A nanobody against a YCII-related protein, mutation by mutation

A tryptophan on a helix, with alanines and methionines nearby, was the most distinctive residue of this site on a YCII-related domain-containing protein from Rhodobacterales. The binder was a nanobody. All structures and outcomes here were predicted by computation, and none was tested by experiment.

Target sequence: MTQFLVIYKAAASAAPEAPEDQQAAMAAWGAWMEKVGTHLADPGNPIGKSWTVTASGAAPGGNALPIMGYTILEADSIEAACQLVEGNPMLSDPLAEIEVAPIVPIEM

Starting nanobody: EVQLVESGGGLVQPGRSLTLSCAASGFNITNAYFGWYRQAPGKQRELVAAIAVYSTTYADSVKGRFTISRDNAKNSIYLQMNSLRPEDTALYYCARLLFSFRGGVKKYWGQGTQVTVSS

The predicted pose of the binder on its target:
Amino acid sequence: MTQFLVIYKAAASAAPEAPEDQQAAMAAWGAWMEKVGTHLADPGNPIGKSWTVTASGAAPGGNALPIMGYTILEADSIEAACQLVEGNPMLSDPLAEIEVAPIVPIEM
Amino acid sequence: EVQLVESGGGLVQPGRSLTLSCAASGFNITNAYFGWYRQAPGKQRELVAAIAVYSTTYADSVKGRFTISRDNAKNSIYLQMNSLRPEDTALYYCARLLFSFRGGVKKYWGQGTQVTVSS
């Protein structure tokens, strides 16, 4: 199996959530992770506000759509990895994007 | 235009049943996430039930009595309320839920429908 980096992108969240809203969100993510099962190599972490570094310096903010978090999946192909992402809670936001890319191990 | 329109509220006697409907327009609900919330007089608005693609959740006070469901063909979300009690009296709201990564929830509200449970 190949590992895939799954990057969750969306506009930044505005408001703190109530505890019961957090319970609903945790249930939705838990259910998706259970569906993914052993294909879930790393459930990942939320990602804070990013900065961009170029040859001319560093500035707050990333590219167009901020990174919210990541997951690492195991699958036999990019197509299989994308199928595992179907029904992911981030897709509840019609403006969110999930980028899926194979991790290419480097051996020396 | 994205809209959520609740209906089905009314006055009912304790122990009876009521079905609330939430008709969505302007988007397809198949991958969307929803909650029913309620606000009783003098209280904060609280989550009653939520429905995601692979899960449902319920407030402890309604478990076993209320059932949230969806009908993607009718673009509608429902709350079946059984064994109603006076403490279920509230203004009930349908909301579209947008989940962030393992955290925050953004909510887009309907206008609400009143449920009154009284002898």

Numbering runs sequentially along each chain and follows no antibody scheme. In the starting model, the nanobody's third binding loop, CDR3, lay against that tryptophan, target W29. CDR1 and CDR2 met the target around G87, while framework residues reached target E20 and D21. Each trial was made from the best design up to that point, called the current lead, and compared with it.

Trial 1, S100G in CDR3, was computed to be favorable. Serine and glycine both made a backbone hydrogen bond to target W29, so the contacts did not explain the gain. Glycine can adopt backbone angles that strain other residues, and it may have let the loop hold that bond more comfortably. This variant became the current lead.

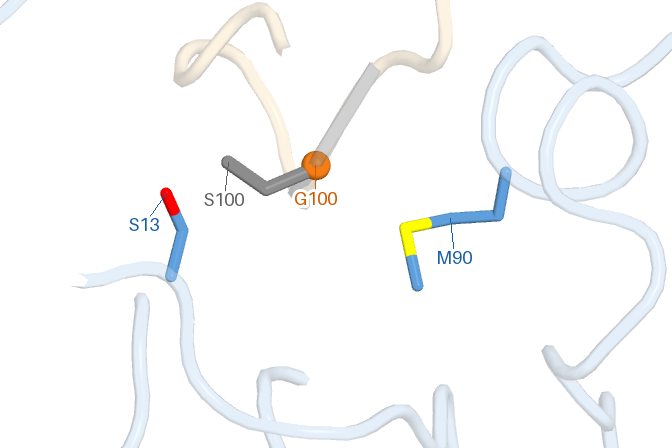
The binder's S100G mutation, with the old side chain in gray, the new residue in orange, and target S13 and M90 in blue. Here and below, any dashes link polar atoms that lie close in one sampled model; only those that persist from model to model count as bonds in the text.

In trial 2, the CDR3 mutation L97E was computed to be strongly unfavorable. The leucine had only grazed target S92, yet with glutamate there the nanobody could not be placed reliably on the target. The leucine may have supported the loop's own shape, a hydrophobic role for which a charged side chain is poorly suited. Leucine stayed.

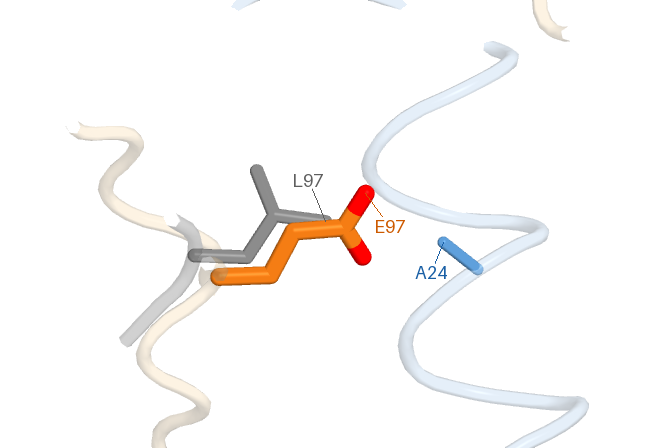
L97E on the binder, shown with target A24.

Trial 3 combined F99I and G103S in CDR3, a pair computed to be favorable. Isoleucine kept the phenylalanine's packing against target A25 and P89 and its backbone hydrogen bond to S92, but gave up A24 and A28. Binder residue 103 only skimmed the target before and after. The contacts offered no clear cause, and neither mutation could be credited alone. Both were carried forward.

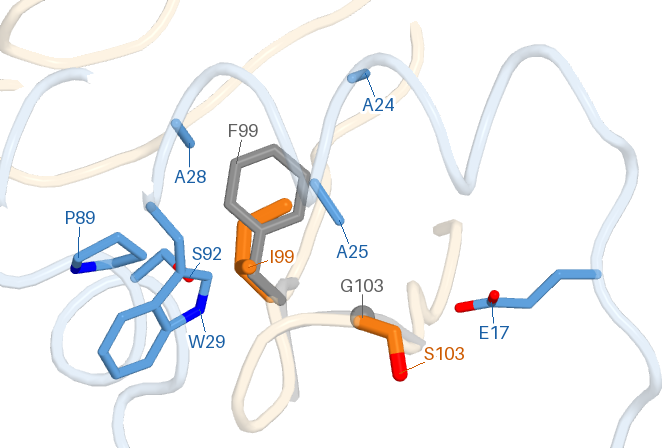
F99I and G103S with target E17, A24, A25, A28, W29, P89 and S92.

R96Y, at the base of CDR3, was computed to be highly unfavorable in trial 4. Like the arginine, the tyrosine rested against target P94, and it added a hydrogen bond to the backbone of target S92. However, binder L98 lost its own contact with P94. The rigid ring may have displaced this neighbor at a cost the new bond could not repay. The current lead kept arginine.

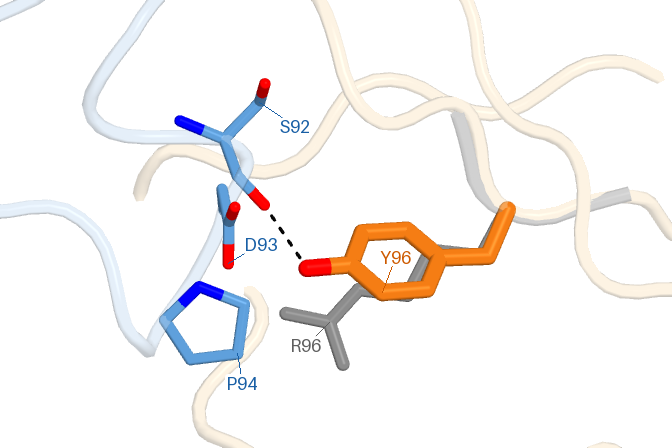
R96Y beside target S92, D93 and P94.

Trial 5 introduced V53W in CDR2 and was computed to be unfavorable. Tryptophan lay against target G87 just as valine had, finding no new partner despite its size, and binder L98 came away from target P94. The added bulk may have shifted how the nanobody sat. Valine was retained.

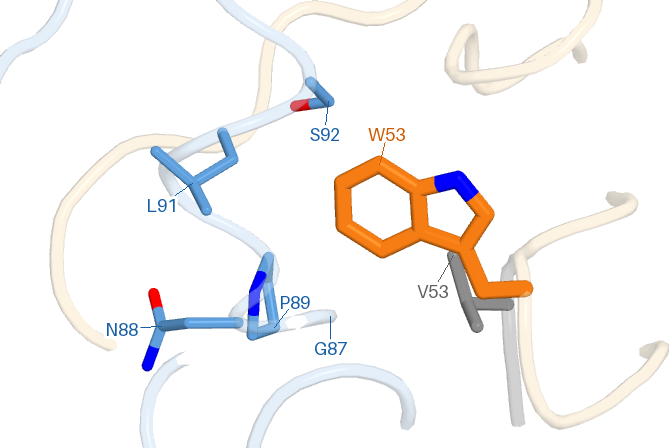
V53W with target G87, N88, P89, L91 and S92.

Together, the CDR3 mutations L97Y and F101M were computed to be very unfavorable in trial 6. The tyrosine reached target A24. Methionine kept the phenylalanine's contacts with target Y8, W29, N45, P46, M68 and G69, but not Y70 or T71. Other contacts rearranged: although some formed, binder R102 left target W29 and M33, and binder L98 left target P94. Either a reshaped loop or a less well filled pocket could have been responsible, and neither mutation was kept.

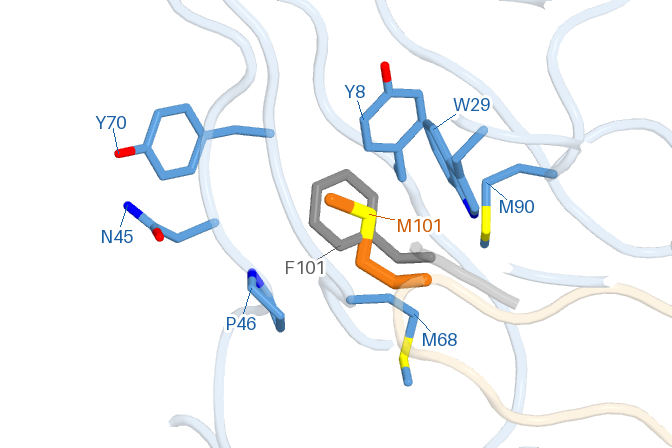
F101M among target Y8, W29, N45, P46, M68, Y70 and M90.

Trial 7, pairing L98I with the reversion I99F in CDR3, was computed to be unfavorable. Binder residue 98 shifted from target D93 and P94 to S92 and D93, while the restored phenylalanine regained target A24 and A28. Wider contact at position 99 thus did not ensure a better design. Losing P94 may have mattered, but the effects could not be separated, and the current lead stood.

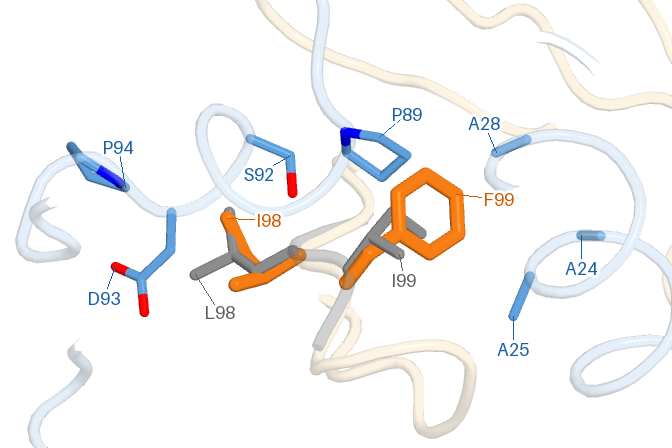
L98I and I99F with target A24, A25, A28, P89, S92, D93 and P94.

In trial 8, R102W in CDR3 was computed to be about neutral. Arginine had lain against target W29 and M33 and hydrogen-bonded to the backbone of P43 and G44. Tryptophan lost those bonds but extended the packing to target M26, while binder F101 lost touch with target Y70. Added nonpolar contact seemed to balance the losses, and arginine stayed.

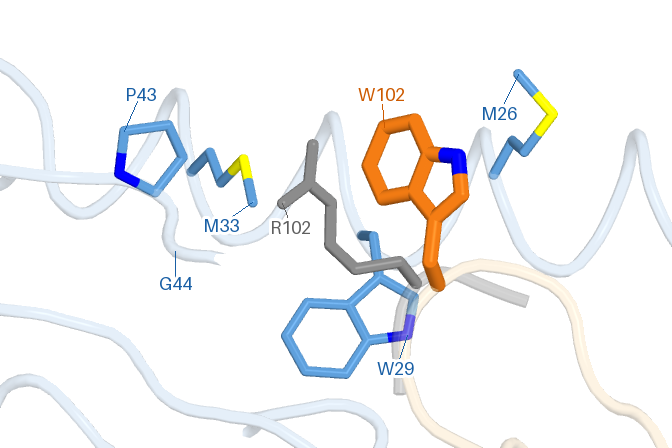
R102W with target M26, W29, M33, P43 and G44.

Trial 9 joined Y33F in CDR1 to V105R in CDR3 and was computed to make little difference. Binder residue 33 moved from target A28, P89 and S92 to A24. At binder position 105, valine's contact with target D21 gave way to a salt bridge with D93, a hydrogen bond to the backbone of A11 and packing against S13. These new polar contacts came with no net gain for the pair, which was not carried forward.

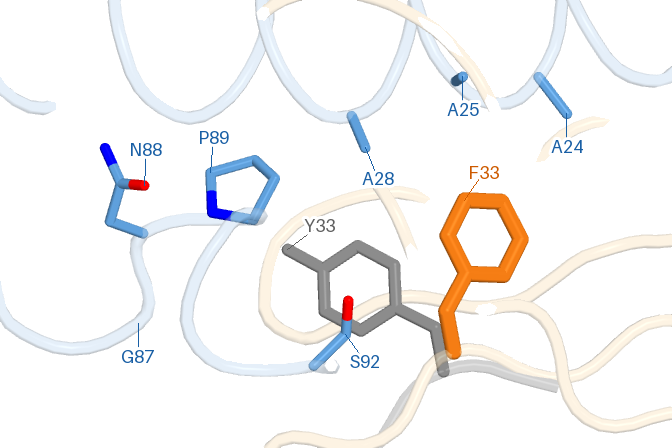
Y33F with target A24, A25, A28, G87, N88, P89 and S92.

The CDR2 mutations of trial 10, V53A and Y54A, were computed to be unfavorable. Both original residues had touched target G87, and the tyrosine had also met W32 and K35 and hydrogen-bonded to the backbone of E86. Neither alanine held a lasting contact, and binder R96 and L98 both lost target P94. Methyl groups were probably too short to reach this edge of the site. The current lead was unchanged.

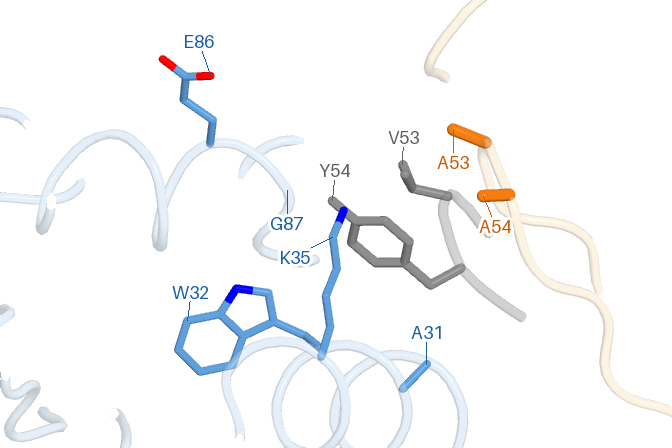
V53A and Y54A with target A31, W32, K35, E86 and G87.

Trial 11 made Y33F alone, and it was computed to be favorable. Phenylalanine sat against target A28, P89 and S92, as tyrosine had. The contacts therefore gave no explanation, though a ring without a hydroxyl may have been easier to bury beside alanine and proline. The result suggested that V105R had offset this benefit in trial 9. Y33F entered the current lead.

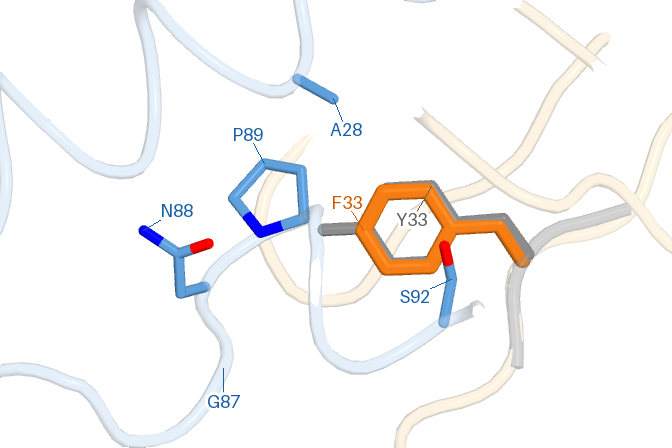
Y33F beside target A28, G87, N88, P89 and S92.

S103E in CDR3 was computed to be unfavorable in trial 12. Serine had brushed target E17, A25 and W29, whereas glutamate brushed only E17. No firm contact was lost, but a negative charge near a target glutamate could have caused repulsion. Serine remained.

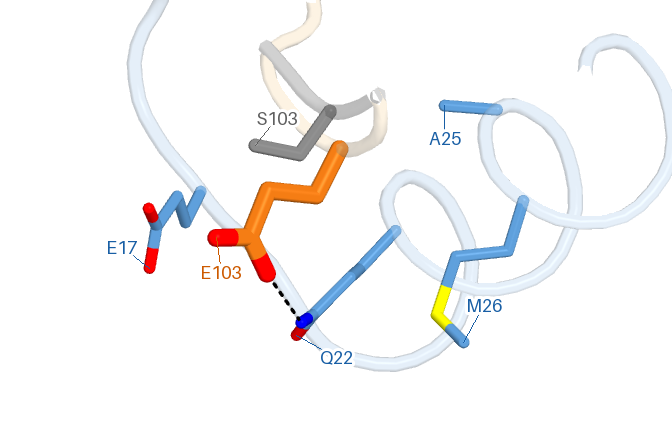
S103E with target E17, Q22, A25 and M26.

In trial 13, the CDR3 mutation L98G was computed to be unfavorable. Leucine had leaned on target D93 and P94, while glycine made only glancing contact with S92 and D93. Binder K106 gained a salt bridge to target D93 and a hydrogen bond to the backbone of A11, apparently too little to replace the leucine's packing. The mutation was dropped.

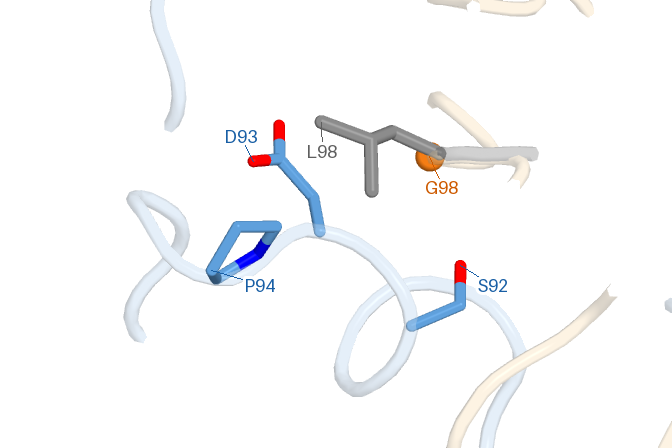
L98G next to target S92, D93 and P94.

Trial 14, F33W in CDR1, was computed to be unfavorable by a wide margin. Tryptophan touched the same target residues as phenylalanine, A28, P89 and S92, so the contacts did not account for the drop. Taken with trial 11, it suggested a snug space that suited phenylalanine better than either larger aromatic residue. The current lead kept F33.

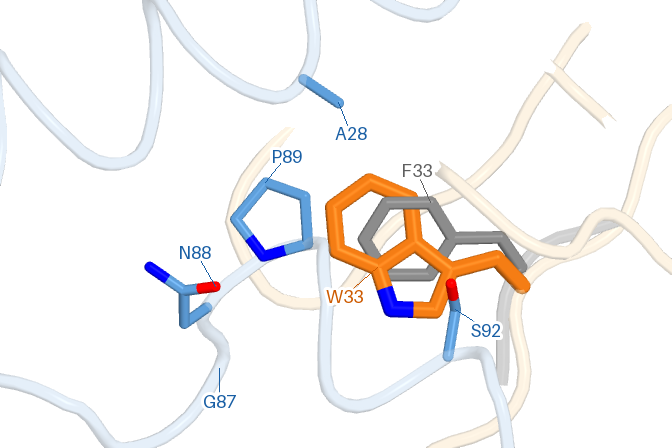
F33W with target A28, G87, N88, P89 and S92.

For trial 15 the mutation was A52W in CDR2, computed to be strongly unfavorable. Alanine had scarcely reached target A28. Tryptophan pressed against A28, G87, P89 and S92 and hydrogen-bonded to the backbone of G87, gains that did not explain the outcome. Binder F33 already covered much of that patch, so crowding was a plausible cause. Alanine stayed.

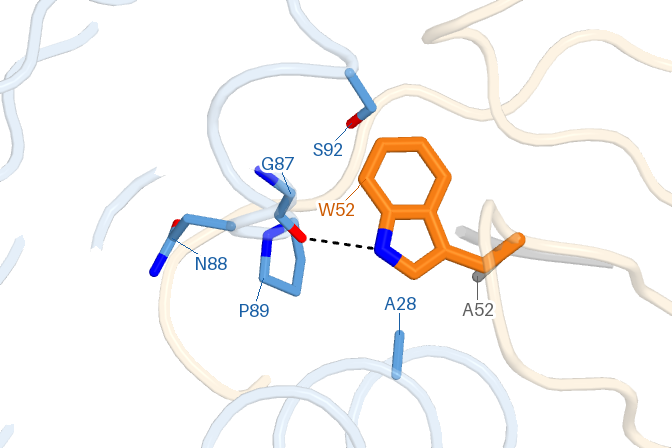
A52W alongside target A28, G87, N88, P89 and S92.

Y54N in CDR2 was computed to be highly unfavorable in trial 16. Tyrosine had packed against target A31, W32 and K35, with hydrogen bonds to K35 and the backbone of E86. Asparagine merely grazed A31 and K35. Although it can form hydrogen bonds, it probably lacked the reach and broad surface needed here, and tyrosine was retained.

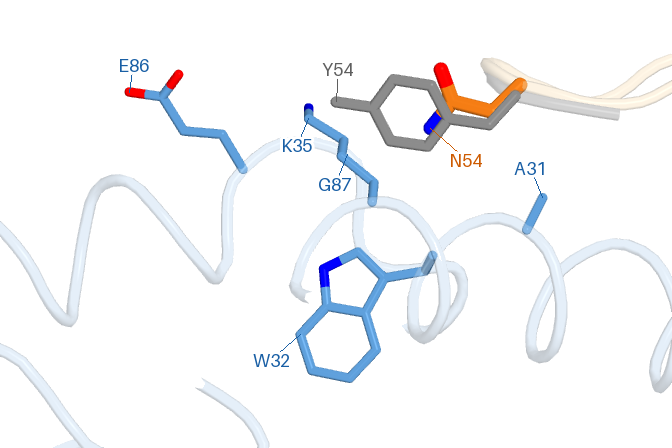
Y54N with target A31, W32, K35, E86 and G87.

Trial 17 brought L97V and F101Y into CDR3, and the pair was computed to be unfavorable. Valine, like leucine, hardly met target S92. Tyrosine preserved the phenylalanine's pocket contacts and added hydrogen bonds to the backbone of target P43, N45 and Y70, but binder F33 slipped from target P89 and S92 toward A24. Accommodating the hydroxyl or shrinking residue 97 may have tilted the nanobody. Neither mutation could be blamed alone, and neither was kept.

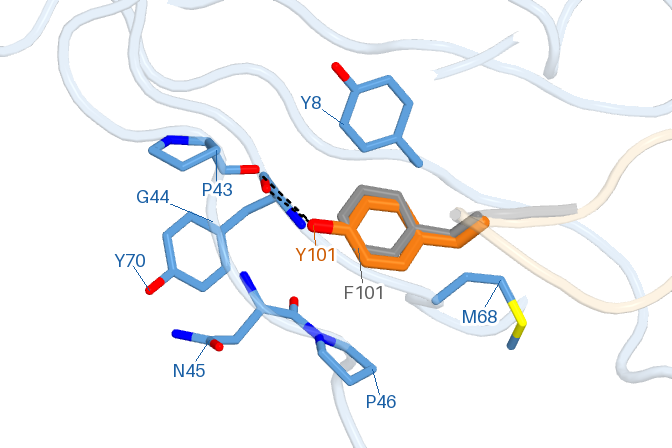
F101Y among target Y8, P43, G44, N45, P46, M68 and Y70.

In trial 18, K107N in CDR3 was computed to be very unfavorable. Lysine's salt bridge with target D21 became a hydrogen bond from a shorter, uncharged side chain. Binder L98 also lost target P94, while binder R96 gained a hydrogen bond to the backbone of target S92. Charge pairing with D21 appeared to matter more than simply reaching it, and lysine stayed.

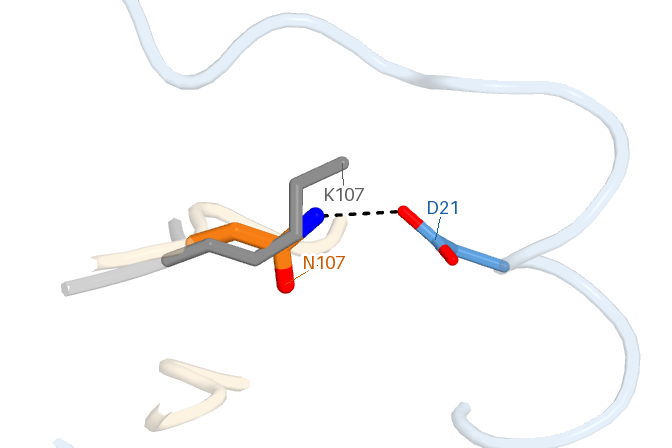
K107N with target D21.

The best design overall came from trial 11. It carried Y33F, F99I, S100G and G103S, was computed to be far more favorable than the start, and had a confidently predicted interface.

Final nanobody: EVQLVESGGGLVQPGRSLTLSCAASGFNITNAFFGWYRQAPGKQRELVAAIAVYSTTYADSVKGRFTISRDNAKNSIYLQMNSLRPEDTALYYCARLLIGFRSGVKKYWGQGTQVTVSS

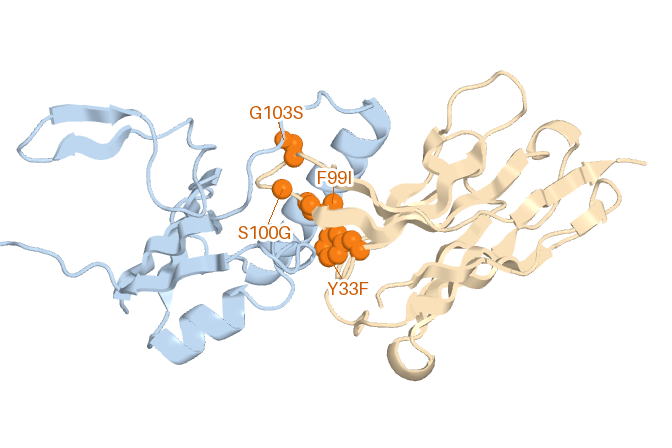
The whole final complex, with the target in pale blue, the binder in pale orange, and the side chains that differ from the start as orange spheres.

The predictions favored a binder whose CDR3 seated F101 in the pocket formed by target Y8, W29, N45, P46 and M68 to Y70. Methionine and tyrosine there fared worse, though each was tried only alongside a mutation at position 97. Around this anchor, the preferred binder residues were glycine at 100, leucine at 98 against target D93 and P94, and isoleucine at 99 together with serine at 103. Binder position 102 accepted arginine or tryptophan, both able to lie along target W29 and M33.

Farther out, the models favored a plain phenyl ring at binder position 33 against target A28 and P89, a tyrosine at binder position 54 to pack and hydrogen-bond around target K35, and a positively charged lysine at binder position 107 opposite target D21. Within the binder, they disfavored tryptophan at 33, 52 and 53, tyrosine in place of R96, glutamate at 97 or 103, and shortened side chains at 54, 98 or 107. Extra contacts alone were a poor guide to predicted binding, and binder A52 and L97, which hardly met the target, were best left as they were.